The target is a CRM domain-containing protein from Gammaproteobacteria.

Target sequence: MELNEAQRKRLRGRAHDLHPVVMIGQHGLKPTVLEEISSALDHHQLIKIKLNVGDRDLRDEMIEQVTQYSQSQLIQRIGNVAVLYRRNPDRPDILKEAI

Starting nanobody, numbered sequentially along the chain: EVQLVESGGGLVKPGGSLRLSCAASGFKASLATRAWFRQAPGKEREFVSAISFSGRTLYARSVKGRFTISRDNAKNSLYLQMNSLRAEDTAVYYCAATYKISRSYTADDMDYWGQGTLVTVSS

Structure prediction before any mutation:
Amino acid sequence: MELNEAQRKRLRGRAHDLHPVVMIGQHGLKPTVLEEISSALDHHQLIKIKLNVGDRDLRDEMIEQVTQYSQSQLIQRIGNVAVLYRRNPDRPDILKEAI
Amino acid sequence: EVQLVESGGGLVKPGGSLRLSCAASGFKASLATRAWFRQAPGKEREFVSAISFSGRTLYARSVKGRFTISRDNAKNSLYLQMNSLRAEDTAVYYCAATYKISRSYTADDMDYWGQGTLVTVSS
Repeated sequence: MELNEAQRKRLRGRAHDLHPVVMIGQHGLKPTVLEEISSALDHHQLIKIKLNVGDRDLRDEMIEQVTQYSQSQLIQRIGNVAVLYRRNPDRPDILKEAI
Repeated sequence: EVQLVESGGGLVKPGGSLRLSCAASGFKASLATRAWFRQAPGKEREFVSAISFSGRTLYARSVKGRFTISRDNAKNSLYLQMNSLRAEDTAVYYCAATYKISRSYTADDMDYWGQGTLVTVSS
């Protein structure tokens, strides 16, 4: 599902107080970590992840891999932290909720 | 179930060429780094080449300029074109894959392995 800029801004606002739910360290993106991210998206729809890899180009590639694997969208990136969104139609739509 | 199935191994004379193939299933192969490793008799499994999810290629010094890694994501296939083959290239060649993104890879980095295909270079 394609998000417009107003929706992205709303999601950035909702993400402000989130804490990272998954941390990716030097061992990288194991299959179990990728499934953990997907499960967190099913449950929360909007999550933060932290990428503890010093190489910026590798972090960018990891983020692209994660979003394609989980079929999520990158909402925001601040340093080592990425905010990911994936709608779960079995749960309330967080874009329709009051902030 | 994850499967990596190599093919294309065989007997070839020095200076010859072979093309190895690896068919992937049971995981998102196009989102993985896929690699070739090899193991000669009595030796440890060694890195040969990799192609990252974004298309970045890596080669061991011993094969650079002679071997070319490529992929076809529509077919979930990985290839190794081996030219100017030498006796020391004789080994079992393994297809492998990982979601780890790195500038270098060892066997311990791989999440999935194939069963191997034998390449023999002999006069």

Nothing here is measured experimentally; both structures and binding effects are computational predictions.

## Round 1: R56E

Binder Arg56, in CDR2, forms a salt bridge with target Glu61. The R56E variant is predicted to bind less tightly than the starting design, which remains the template, the best design so far. Glu56 brings a negative charge close to Glu61, probably turning attraction into repulsion.

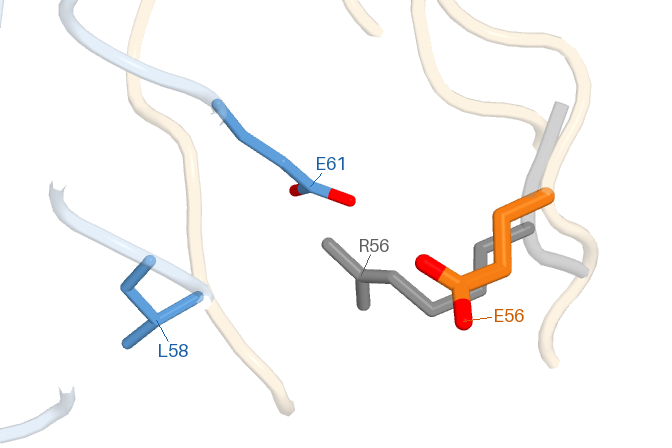
R56E beside target Leu58 and Glu61, with the old side chain gray, the new one orange and target residues blue. These views use one predicted model apiece and draw its polar contacts as dashes; the description keeps to bonds found in a majority of the models.

## Round 2: L31Q

Binder Leu31, in CDR1, rests against target Gln68 and Tyr69, and its backbone hydrogen-bonds to Gln65. With L31Q, the modelled interaction is undermined. Gln31 retains only Tyr69, which binder Lys28 no longer touches. A polar amide may suit this aromatic neighbor less well than leucine does.

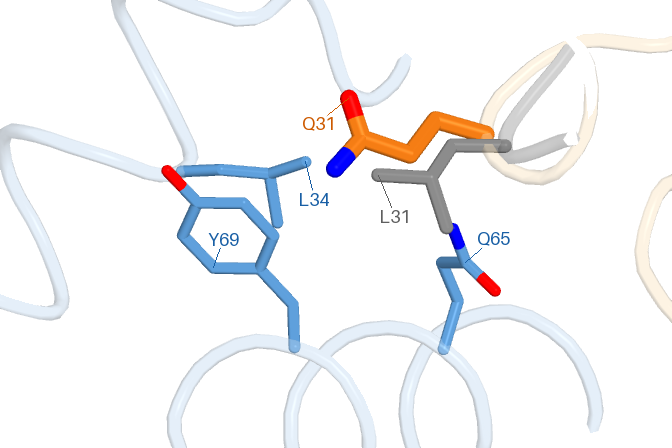
L31Q near target Leu34, Gln65 and Tyr69, with the old binder overlaid on the new pose.

## Round 3: K28L

Binder Lys28, in CDR1, touches target Tyr69 and hydrogen-bonds to its backbone. After K28L, the predicted hold is neither tighter nor looser, and the template stands. Leu28 meets Tyr69 without the hydrogen bond, suggesting that this bond contributes little.

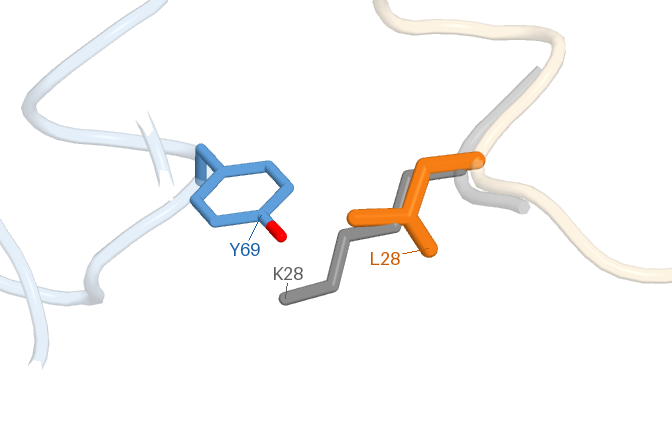
K28L beside target Tyr69.

## Round 4: L31I

L31I substitutes an isomer for the binder leucine lying against target Gln68 and Tyr69. The change is computed to be unfavorable for binding. Ile31 keeps Tyr69 and the backbone bond to Gln65 but loses Gln68. Since both residues are hydrophobic, side-chain shape probably matters here.

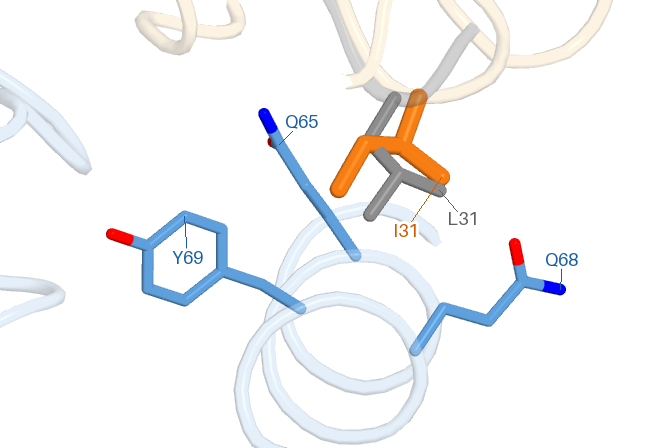
L31I with target Gln65, Gln68 and Tyr69.

## Round 5: I101Y

Binder Ile101, in CDR3, contacts Glu61, Met62 and Gln65 on a target helix. The I101Y variant is predicted to bind more tightly and becomes the template.

Tyr101 retains Glu61 and Met62, reaches Leu29 in a target loop, and hydrogen-bonds to Gln65. Binder Tyr99 also gains a backbone-to-backbone bond with Leu29, although some CDR1 contacts disappear. The larger ring seems to span the space between loop and helix while satisfying a polar partner.

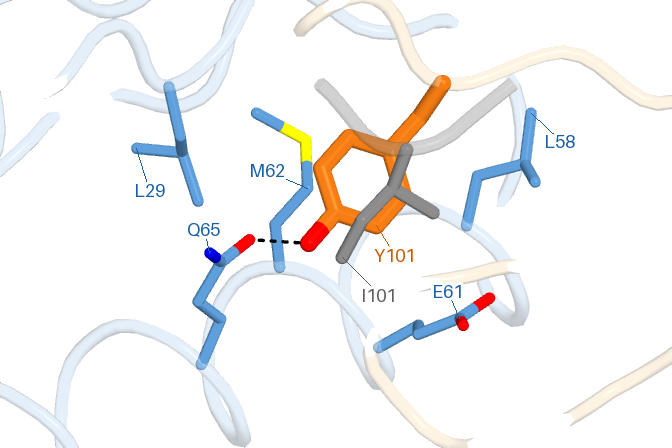
I101Y among target Leu29, Glu61, Met62 and Gln65.

## Round 6: F53V

Binder Phe53, in CDR2, lies across target Glu64, Gln65 and Gln68. F53V reinforces the modelled interaction and is carried forward. Val53 touches only Gln65, so added contacts cannot explain the gain. A bulky ring may simply be ill suited to this polar stretch of helix.

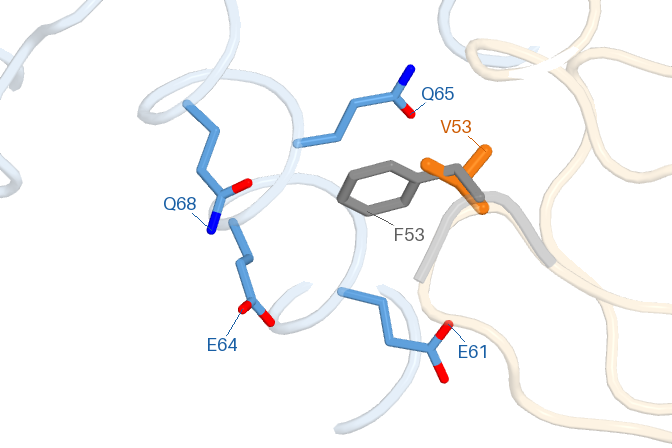
F53V beside target Glu61, Glu64, Gln65 and Gln68.

## Round 7: Y101L

Binder Tyr101 contacts target Leu29, Glu61 and Met62 and hydrogen-bonds to Gln65. After Y101L, the predicted hold is far looser. Leu101 still meets the helix but loses Leu29 and the hydrogen bond, and binder Leu31 loses its own bond to Gln65. Leucine apparently lacks the necessary reach and polarity.

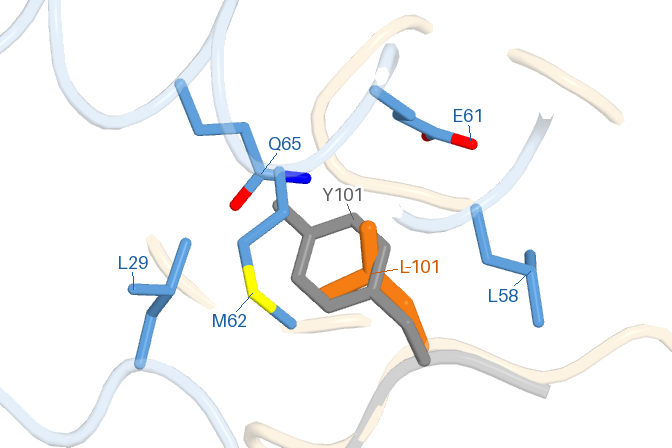
Y101L among target Leu29, Glu61, Met62 and Gln65.

## Round 8: K100E

Binder Lys100, in CDR3, leans on target His27. K100E is computed to be unfavorable for binding. Glu100 only grazes the target loop at Gln26, His27 and Gly28, perhaps because it is shorter, though the reversed charge could also contribute.

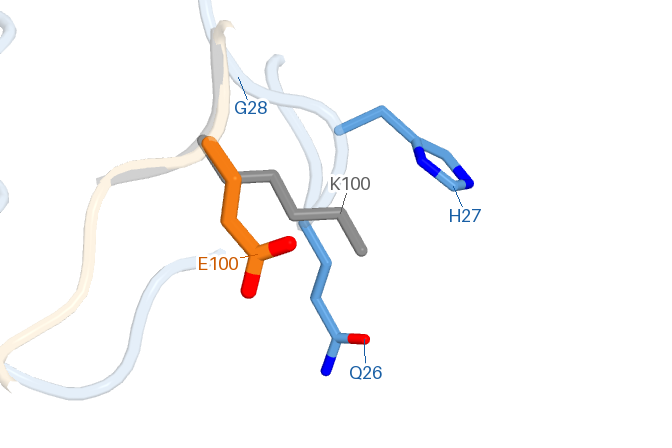
K100E beside target Gln26, His27 and Gly28.

## Round 9: V53H

Binder Val53 touches target Gln65 alone. The V53H variant is predicted to bind much less tightly than the template. His53 also touches Gln65, so the contacts leave the loss unexplained. Taken with phenylalanine, the result suggests that a compact side chain fits better than a ring.

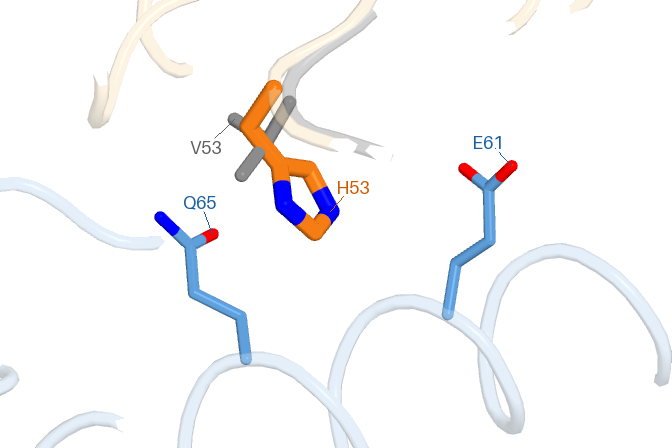
V53H near target Glu61 and Gln65.

## Round 10: Y101E

Y101E places an acid where the binder's tyrosine meets target Leu29, Glu61, Met62 and Gln65. The modelled interaction is severely undermined. No reliable pose emerges, so new contacts cannot be assigned. A carboxylate would plausibly be disfavored between hydrophobic residues and the like-charged Glu61.

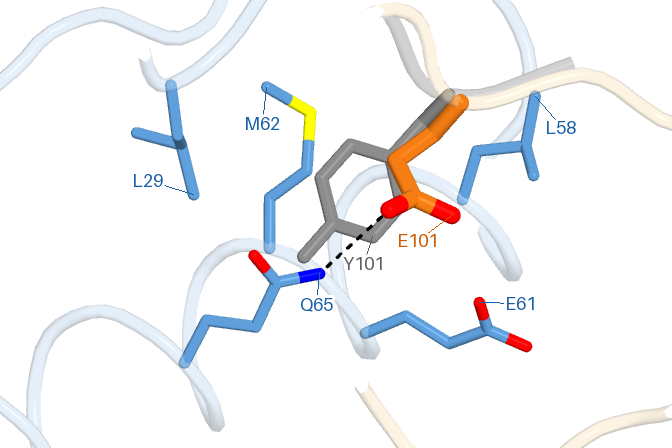
Y101E with target Leu29, Glu61, Met62 and Gln65.

## Round 11: L31A

Binder Leu31 now touches target Leu34 and Tyr69, with its backbone bonded to Gln65. L31A makes the predicted hold far looser. Ala31 keeps that bond and contacts Gln68 and Tyr69, but the pose shifts: binder Arg56 loses its salt bridge, and binder Tyr99 parts from target Leu29. Leucine's bulk may therefore help seat the whole nanobody.

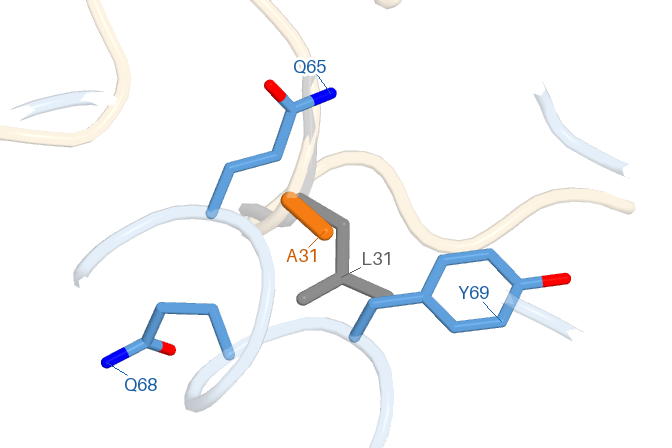
L31A near target Gln65, Gln68 and Tyr69, with the old binder overlaid on the new pose.

## Round 12: R56N

Binder Arg56 lies against target Glu61 and pairs with its charge. R56N is computed to be roughly neutral for binding, and the template keeps arginine. Asn56 hydrogen-bonds to Glu61, suggesting that an uncharged donor can stand in for the salt bridge.

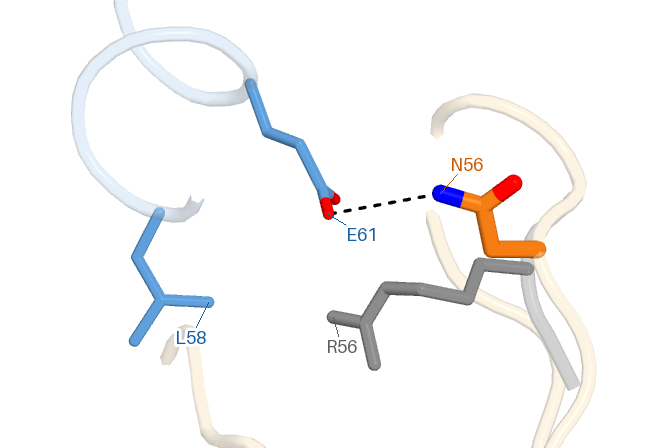
R56N beside target Leu58 and Glu61.

## Round 13: Y101I

Y101I restores the binder's original residue in place of the tyrosine that touches target Leu29, Glu61 and Met62 and bonds to Gln65. This variant is predicted to bind far less tightly. Ile101 keeps the other partners but loses Gln65, while binder Lys100 leaves target His27. Reaching Leu29 thus seems insufficient without tyrosine's ring or hydrogen bond.

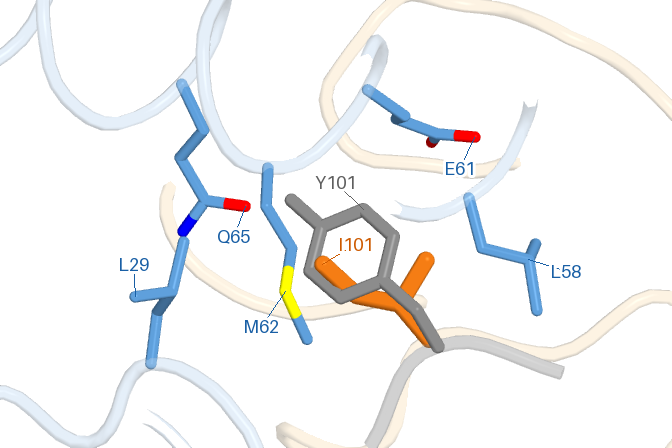
Y101I among target Leu29, Glu61, Met62 and Gln65.

## Round 14: R56Y

R56Y replaces the binder arginine paired with target Glu61 by an aromatic residue. The change undermines the modelled interaction. Tyr56 finds no stable partner, and binder Lys100 loses target His27. Unlike asparagine, tyrosine apparently cannot present its donor group to Glu61.

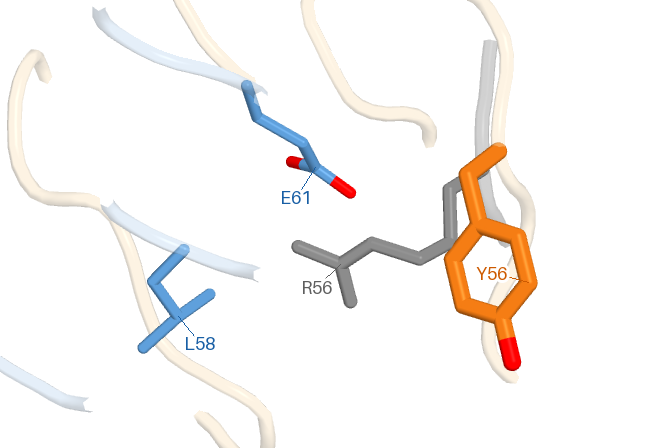
R56Y beside target Leu58 and Glu61.

## Round 15: R56K

R56K exchanges the same binder arginine, salt-bridged to target Glu61, for another base. The predicted hold is essentially unchanged, and the template stands. Lys56 preserves both the close contact and the salt bridge, which probably explains the tolerance.

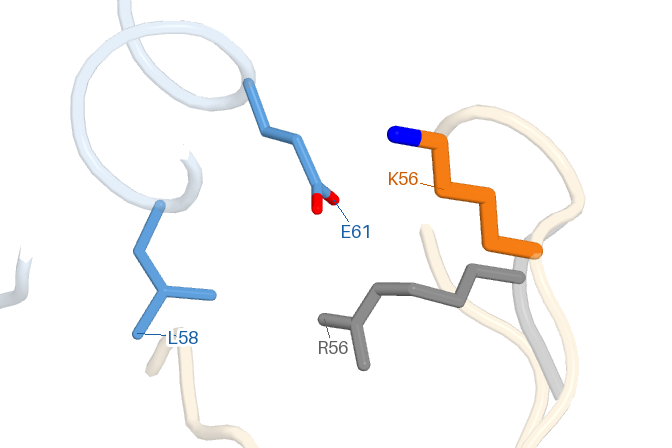
R56K beside target Leu58 and Glu61.

## Round 16: R103H

Binder Arg103, in CDR3, forms salt bridges with target Asp55 and Asp57. R103H is computed to be favorable for binding and enters the template. His103 hydrogen-bonds to Asp55 and nestles against both that residue and target Leu58. A compact ring making polar and nonpolar contacts may be worth more here than ion pairs on a flexible side chain.

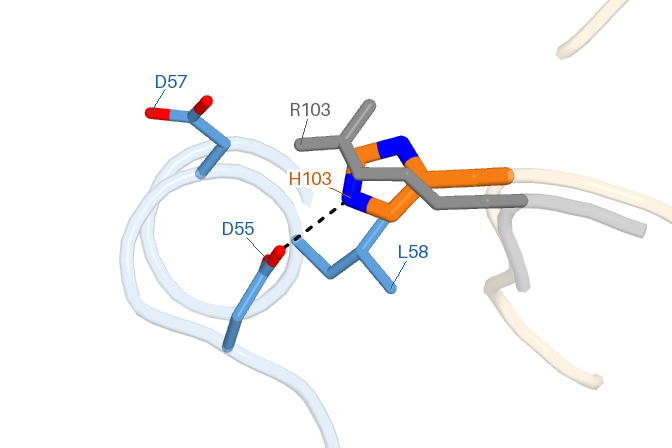
R103H with target Asp55, Asp57 and Leu58.

## Round 17: Y101L

In the new template, binder Tyr101 touches target Leu58 as well as Leu29, Glu61 and Met62, and still bonds to Gln65. The Y101L variant is again predicted to bind far less tightly. Leu101 loses both target leucines and the hydrogen bond, and binder Leu31 loses its bond to Gln65. His103 does not appear to lessen the reliance on tyrosine.

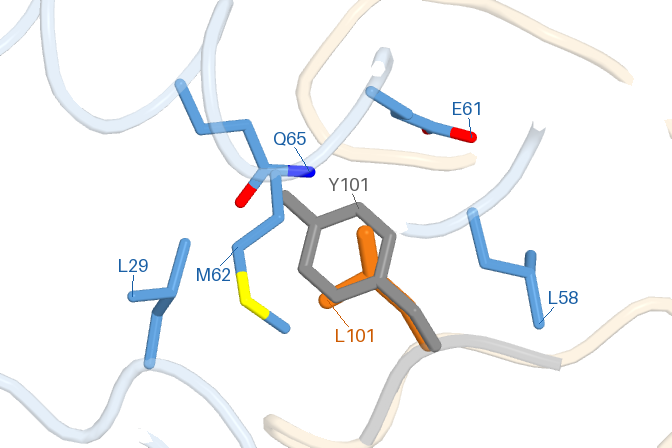
Y101L among target Leu29, Leu58, Glu61, Met62 and Gln65.

## The final design

The best design carries I101Y/F53V/R103H. It is predicted to bind far better than the starting nanobody, and its interface is modelled with confidence.

Final sequence: EVQLVESGGGLVKPGGSLRLSCAASGFKASLATRAWFRQAPGKEREFVSAISVSGRTLYARSVKGRFTISRDNAKNSLYLQMNSLRAEDTAVYYCAATYKYSHSYTADDMDYWGQGTLVTVSS

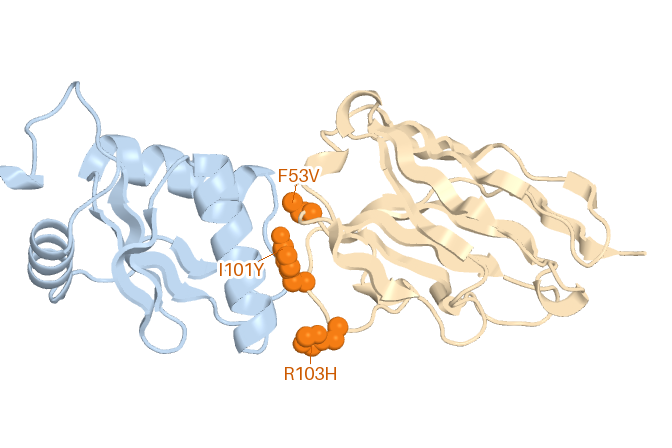
The final complex, with the target pale blue, the binder pale orange and the side chains changed by I101Y/F53V/R103H as orange spheres.

The predictions favor a binder whose CDR3 joins the target's Leu29 loop to the helix bearing Glu61 and Gln65. The clearest preference is for tyrosine at binder position 101, where leucine, isoleucine and glutamate all carry large predicted penalties. Nearby, binder Tyr99 bonds to the backbone of target Leu29, lysine is preferred to glutamate at position 100, and histidine is preferred to arginine at 103, facing target Asp55 and Leu58.

In CDR2, the models favor compact valine over a ring at position 53, and hydrogen-bond donors around target Glu61. Binder Ser52 and Ser54, never varied, bond to that glutamate, as does arginine, lysine or asparagine at 56; glutamate and tyrosine are best avoided there. In CDR1, position 28 tolerates leucine in place of lysine, whereas position 31, against target Tyr69, favors leucine over the smaller alanine, the polar glutamine and even its own isomer, isoleucine.